The starting design was an antibody Fv, set against a largely helical patch of an ArsR/SmtB family transcription factor from Corynebacterium.

Target: MRWNILRLCASRSRTQTELRATLGVSSSVLCRHIHILKRAGLVESTRWGRTRKVSTTPSAREMLERSLPLHDAHRT

Starting Fv: VH: EVQLVESGAEVKKPGSSVKVSCKASGGSFKEYYMTWVRQAPGQGLEWVGGFSPVLETANYAQKFQGRVTITADESTSTAYMELTSLTSEDTAVYYCARVDFEDGKLKDPWGQGTLVTVSS VL: DIQLTQSPSSLSASVGDRVTITCQASQDIGYDLNWYQQKPGKAPNLLIYDADILATGVPSRFRGSGSGTDFTFTISSLQPEDIATYYCQQVHSIPQTFGQGTRLEIK

Predicted structure:
Amino acid sequence: MRWNILRLCASRSRTQTELRATLGVSSSVLCRHIHILKRAGLVESTRWGRTRKVSTTPSAREMLERSLPLHDAHRT
Amino acid sequence: EVQLVESGAEVKKPGSSVKVSCKASGGSFKEYYMTWVRQAPGQGLEWVGGFSPVLETANYAQKFQGRVTITADESTSTAYMELTSLTSEDTAVYYCARVDFEDGKLKDPWGQGTLVTVSS
Amino acid sequence: DIQLTQSPSSLSASVGDRVTITCQASQDIGYDLNWYQQKPGKAPNLLIYDADILATGVPSRFRGSGSGTDFTFTISSLQPEDIATYYCQQVHSIPQTFGQGTRLEIK
Repeated sequence: MRWNILRLCASRSRTQTELRATLGVSSSVLCRHIHILKRAGLVESTRWGRTRKVSTTPSAREMLERSLPLHDAHRT
Repeated sequence: EVQLVESGAEVKKPGSSVKVSCKASGGSFKEYYMTWVRQAPGQGLEWVGGFSPVLETANYAQKFQGRVTITADESTSTAYMELTSLTSEDTAVYYCARVDFEDGKLKDPWGQGTLVTVSS
Repeated sequence: DIQLTQSPSSLSASVGDRVTITCQASQDIGYDLNWYQQKPGKAPNLLIYDADILATGVPSRFRGSGSGTDFTFTISSLQPEDIATYYCQQVHSIPQTFGQGTRLEIK
């Protein structure tokens, strides 16, 4: 889940609506993963109308450039 | 423009299975969530399930759990919905739909629908 | 599962009228509501997502509003081509669900 969110947001910023719809998950599941990524300093969100636009941070982009994946097992 | 083309109408006997295909013309298949929605004659819309290519996972409505399988073949840009143990209550038009975003706006193409008739 | 209840189930209106349809969710779904138009023999067509955002190519006479549990769909000036059945859909939770539909006819 979280690795896929990072890859999607690295190509371009995406709204939480787009991420939820693209991943086919509930809003609560998406919000939980976004919250975890925000606390890890890997994504940030900004207001975009009534939703939020999610983008990768410099730290996350550097990590992705090194081809070092974030595995769910690392987080659990 | 992405177009979704579904397989042709089918007439089935109770207890049999049906597999409906949904082929996407153009665009990448890999990012877009695919859903299946059915509509019995004269009735409303009912969500059957969906498949996330990104997560490689499917979700199903509870009433179909154990009878439906939704899959995708990336190499042919084709999604499939298989429904087993058919009864007359499964007679419906089965639609596929895809969740596309273009310039940050949702674009939600639907297939033309596949009529599945279950009769003895 | 989240139940969506549309009101009214059917209505008749004249060309140029303002038409209002409501959708009530059985629990808070935030803004995660879509509106669809379906003409006889055709697939549904997305009009509105996120409660109030028009889909690409949808005329501005269509409008959505609301959040939480209470949602409204409005046609500001009814046109002859708007004869259809209209559905709300929640995408907040799995399984996704639809309202029962509202059939709109022209007088």

Numbering ran sequentially along each chain, following no antibody scheme. The structures and all effects at the interface were computed, never measured.

VH CDR-H2 lay against target M1, N4 and L23, and VH Y33 against target T22 and G24. CDR-H3 covered the target helix bearing T17, E18 and A21. Salt bridges joined VH E31 to target R14, VL D32 to target R20, and VL D52 to target R50. Each mutant was built on, and compared with, the best design so far, called the template.

## Mutant 1

VH V54Y enlarged a CDR-H2 residue resting on target N4 and L23, while VH N59L replaced one that grazed target G24. The pair was predicted to impair binding severely and was dropped. No reliable placement emerged. A tyrosine ring may have been too bulky for valine's niche, though either edit could have been responsible.

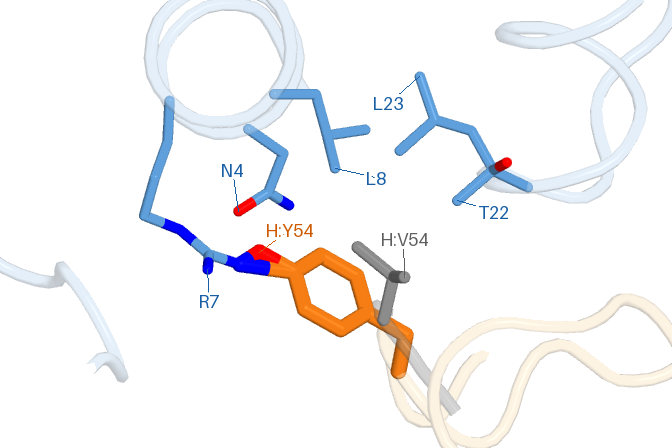
VH V54Y near target N4, L8 and L23, with the old side chain gray, the new one orange and target residues blue. Only one of the repeated predictions is pictured each time, with dashes for its possible hydrogen bonds; a bond that most other predictions lack is treated as absent in the text.

## Mutant 2

The edits were VH S52V, VL Y31L and VL V91I. The serine had hydrogen-bonded to target L23's backbone, the tyrosine lay against target R50, and the valine touched target R20 and bonded to it through its own backbone. With these edits, the binder was expected to bind less avidly, so the template stayed.

The Fv shifted: VH V52 met target A40, VL I91 met target K38 and R39, and VL L31 lay along target S45 to R47 and R52. Losing the serine hydroxyl and tyrosine ring may have loosened the original site.

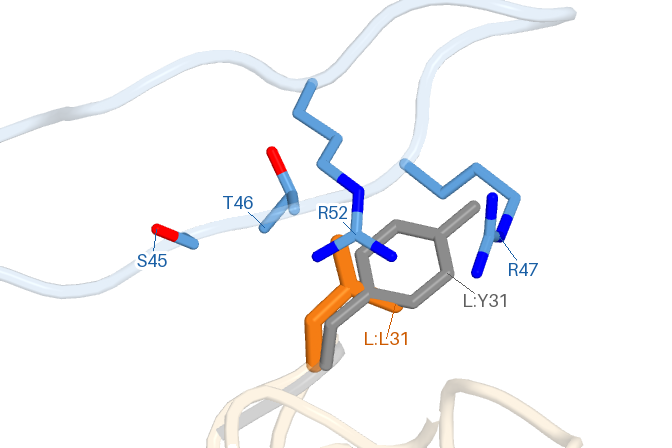
VL Y31L in superimposed designs, with target S45, T46, R47 and R52.

## Mutant 3

VH F29Y in CDR-H1 and VL I53T in CDR-L2 added hydroxyls at positions lacking steady target contact. In the model, they left the binder better at binding, and this became the template. Neither new residue engaged the target, and VL D32 lost its salt bridge to target R20, so the contacts did not explain the gain.

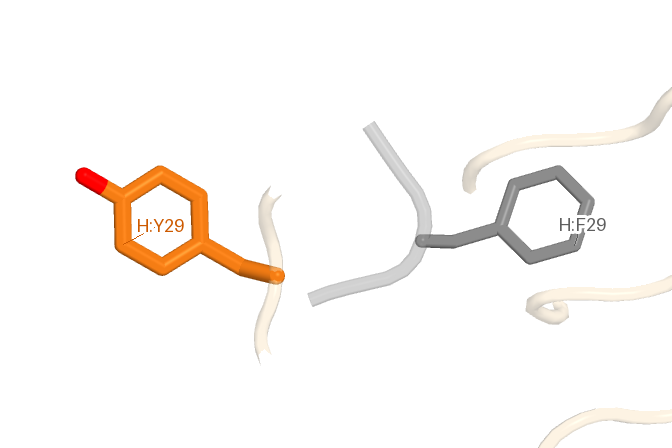
VH F29Y in superimposed designs, with no target residue near enough to draw.

## Mutant 4

VL Y31T and VL V91A shrank the side chains lying against target R50 and R20, respectively. The combination was predicted to weaken binding greatly and was discarded. The Fv found no dependable position. Threonine could not offer arginine the broad face of an aromatic ring, a possible cause, although the alanine edit was not tested separately.

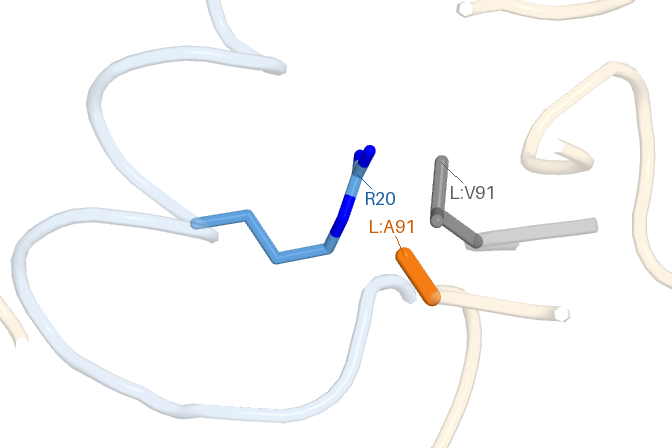
VL V91A beside target R20.

## Mutant 5

VH F101K replaced the CDR-H3 ring on target T17 and E18, and VL D50Y replaced the carboxylate hydrogen-bonded to target T17. With both, modelled binding was far less avid, and the template stood. The docking became uncertain. Exchanging a ring for a positive charge while removing an acid probably suited this arginine-rich surface poorly.

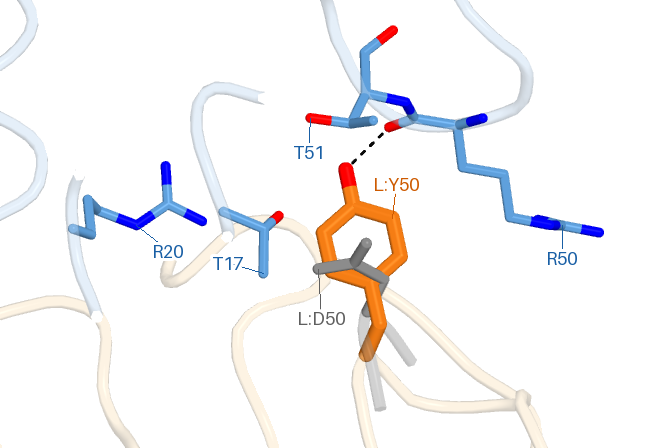
VL D50Y among target T17, R20, R50 and T51.

## Mutant 6

VH V54I slightly lengthened the side chain on target N4 and L23, and VL Q96R changed a CDR-L3 residue with no lasting contact. The model made this mutant the better binder, and both edits were carried forward.

VH I54 now also reached target L8. VL R96 hydrogen-bonded to target V25's backbone, despite approaching the like charge of target R20. VH Y33 gained a backbone bond to target T22 and contact with L23, and VH F101 a backbone bond to target R12. VH L55 let go of target N4, and VL V91 stopped nestling against target R20. Fuller nonpolar packing and new hydrogen bonds plausibly outweighed the repulsion.

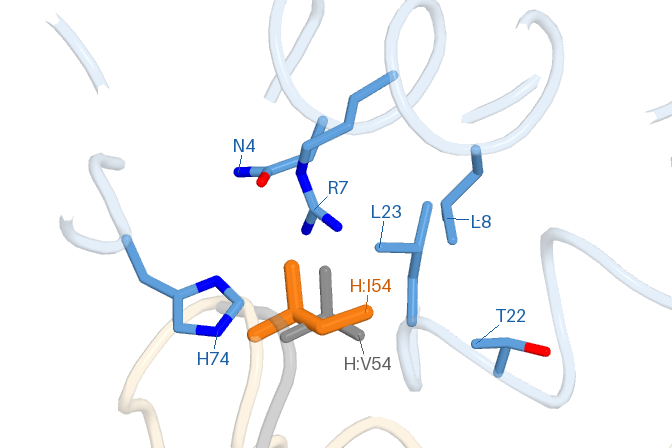
VH V54I with target N4, L8 and L23.

## Mutant 7

VH E31Y, VH D100S and VL R96Q came together. The glutamate had only brushed target R7 and T22, the aspartate had no steady partner, and the arginine held target V25's backbone. Predicted binding was badly impaired, and the edits were abandoned.

VH Y31 merely skimmed target T22, while VH S100 and VL Q96 made no stable contact. Close contact with target R20 passed from VL D32 to VL V91. Losing the backbone bond probably mattered, as might removing acids near a basic target.

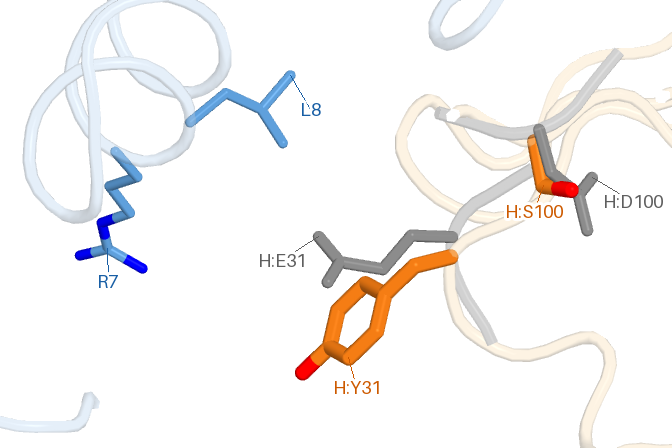
VH E31Y and D100S, with target R7 and L8.

## Mutant 8

VH M34D altered a residue without steady contact, VL S93D one that grazed target S26, and VL I94L one resting on target V25. With these, the binder was expected to bind more avidly, and it became the template.

The edited positions kept the same contacts. Elsewhere, VH E31 regained its salt bridge to target R14 and settled against L8, while hydrogen bonds from VH Y33 to target T22 and VH S52 to target L23 disappeared. Added negative charge may have helped, but no edit could be credited alone. VH position 34 is usually buried, so an aspartate there deserved caution.

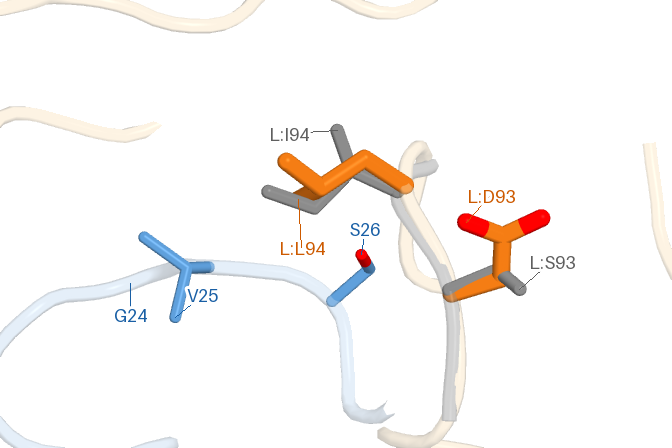
VL I94L and S93D beside target G24, V25 and S26.

## Mutant 9

VH K30R and VH D108E preserved charge at positions with no steady hold on the target. In the model, they left binding about the same and were not kept. Neither formed a contact, which probably explained the indifference, although VH I54 slipped off target L8.

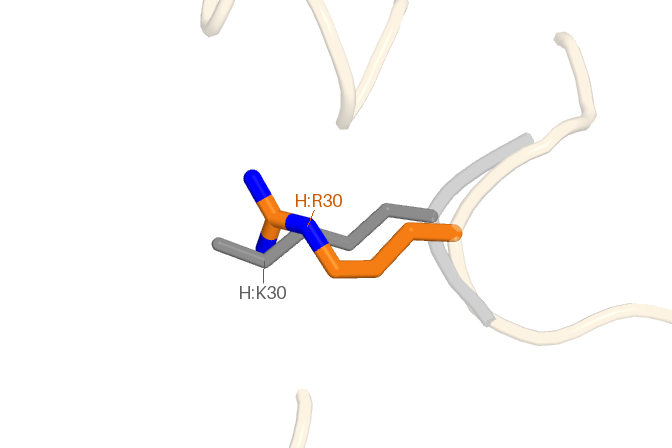
VH K30R, with no target residue near enough to draw.

## Mutant 10

In CDR-H3, VH V99I enlarged the residue on target A21, and VH E102I replaced an unengaged acid. The pair scarcely moved predicted binding, so the template remained. VH I99 still met target A21 and VH I102 stayed unengaged, suggesting the extra nonpolar surface found nothing new to cover.

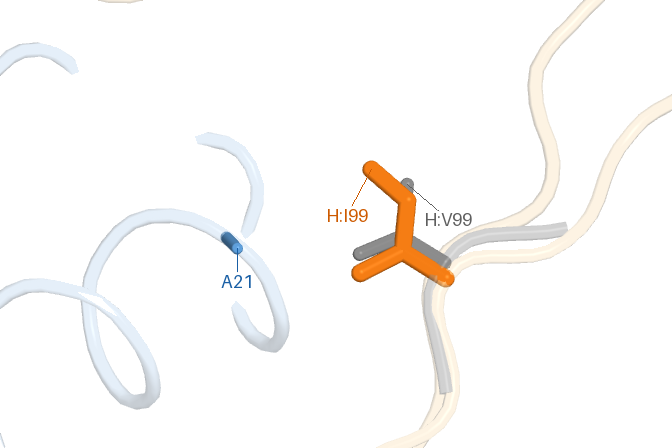
VH V99I against target A21.

## Mutant 11

VH K30R was combined with VH V99I and VH E102I; of the old residues, only the valine steadily touched the target, at A21. The binder was expected to bind much as before, and the template was retained. Contacts were unchanged, giving no sign that these edits cooperated.

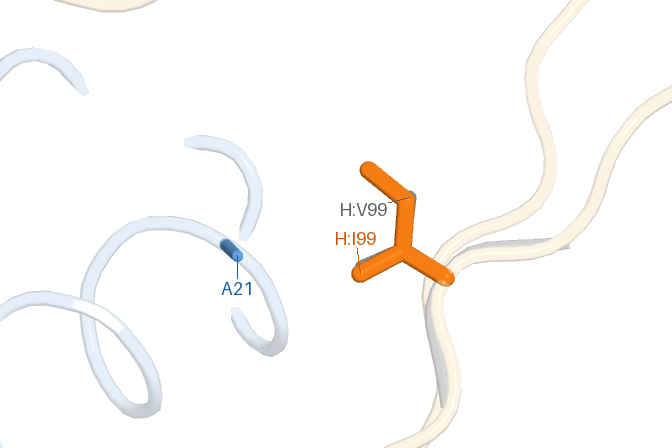
VH V99I and target A21 in the triple mutant.

## Mutant 12

VH P53S in CDR-H2 and VH D100L in CDR-H3 replaced residues lacking regular target partners. Modelled binding came out no better or worse, and neither was adopted. VH S53 stayed unengaged, VH L100 brushed target T22, and VH I54 also reached T22. VH E31 approached the like-charged target E18, perhaps offsetting that packing.

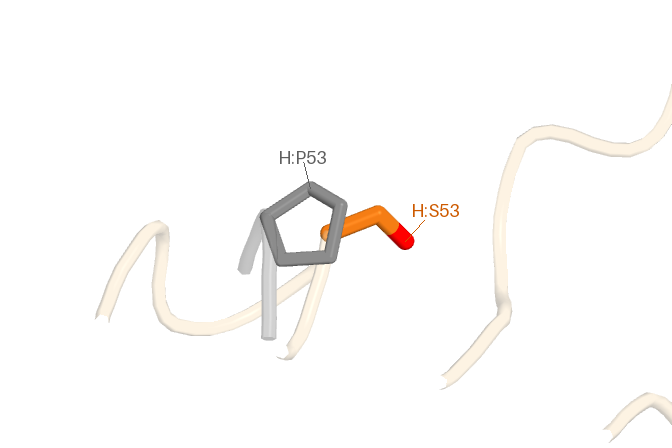
VH P53S, with no target residue near enough to draw.

## Mutant 13

The edits were VH D103P, VL Y31M and VL D32K. VH D103 had grazed target R12, and VL Y31 lay against target R50. VL D32, again salt-bridged to target R20, also hydrogen-bonded to target S27. The set was predicted to damage binding heavily and was rejected. No credible arrangement resulted. Charge reversal opposite an arginine was a likely cause, possibly compounded by the lost ring and a constrained CDR-H3.

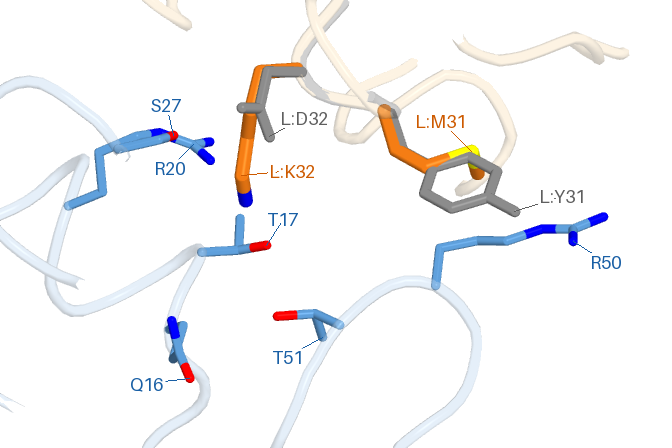
VL D32K and Y31M in superimposed designs, with target R20, S27 and R50.

## Mutant 14

VH E31G removed the side chain touching target L8 and salt-bridged to R14, while VH Y32W enlarged a ring that skimmed target T22. With these edits, less avid binding was expected, and the template held. VH G31 only brushed target T22, and VH W32 found no steady partner, so apparently nothing replaced the glutamate's contribution.

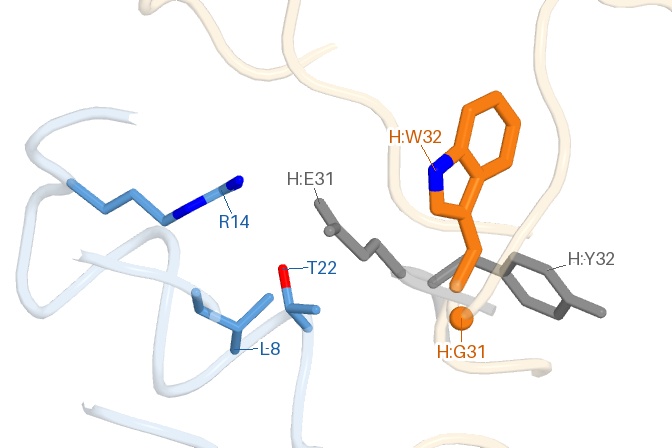
VH E31G and Y32W near target L8, R14 and T22.

## Mutant 15

VH Y33R replaced the ring over target G24. VL V91G changed the residue whose backbone bonded to target R20, and VL R96K the one bonded to target V25's backbone. In the model, the binder became far worse at binding, and the edits were set aside. Its placement was unresolved. Added positive charge, a looser CDR-L3 and lysine's shorter reach could each have contributed.

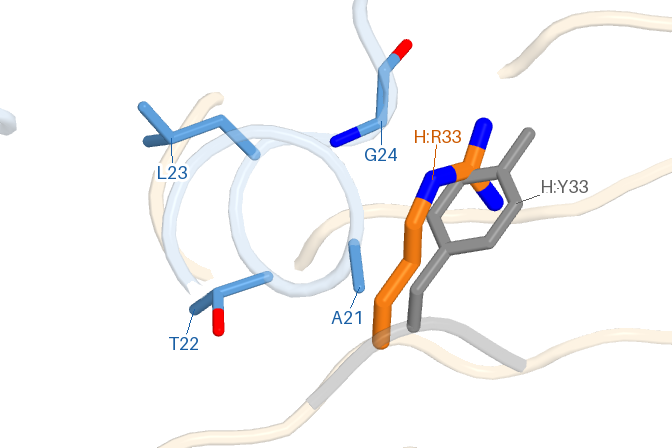
VH Y33R beside target A21, T22, L23 and G24.

## The resulting design

Mutant 8 was the best overall, with a confidently modelled interface and predicted binding far better than at the start. It carried VH F29Y, M34D and V54I, and VL I53T, S93D, I94L and Q96R.

Final Fv: VH: EVQLVESGAEVKKPGSSVKVSCKASGGSYKEYYDTWVRQAPGQGLEWVGGFSPILETANYAQKFQGRVTITADESTSTAYMELTSLTSEDTAVYYCARVDFEDGKLKDPWGQGTLVTVSS VL: DIQLTQSPSSLSASVGDRVTITCQASQDIGYDLNWYQQKPGKAPNLLIYDADTLATGVPSRFRGSGSGTDFTFTISSLQPEDIATYYCQQVHDLPRTFGQGTRLEIK

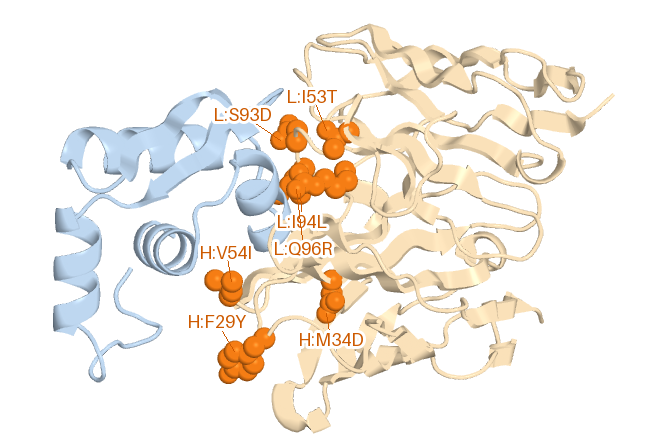
The final complex, with the target pale blue, the binder pale orange and side chains changed from the start as orange spheres.

Because edits came in groups, preferences at single positions remained inferences. The predictions favored acids facing the target's arginines: VH E31 at R14, VL D32 at R20 and VL D52 at R50, with VL D50 bonding to target T17. They favored aromatic rings at VH 33, VH 101 and VL 31, covering target G24, E18 and A21, and R50, respectively.

Medium aliphatic side chains suited VH 54 and 55, around target M1, N4, L8 and L23. They also suited VH 99 on target A21 and VL 94 on target V25. In CDR-L3, the favored design held target R20 and S27 through the backbones of VL V91 and H92, and target V25 through VL R96, a positive charge it accommodated.

The predictions argued against combinations that put a bulky ring at VH 54, replaced VL V91 or R96, or removed the contacting rings and acids, especially in exchange for positive charges.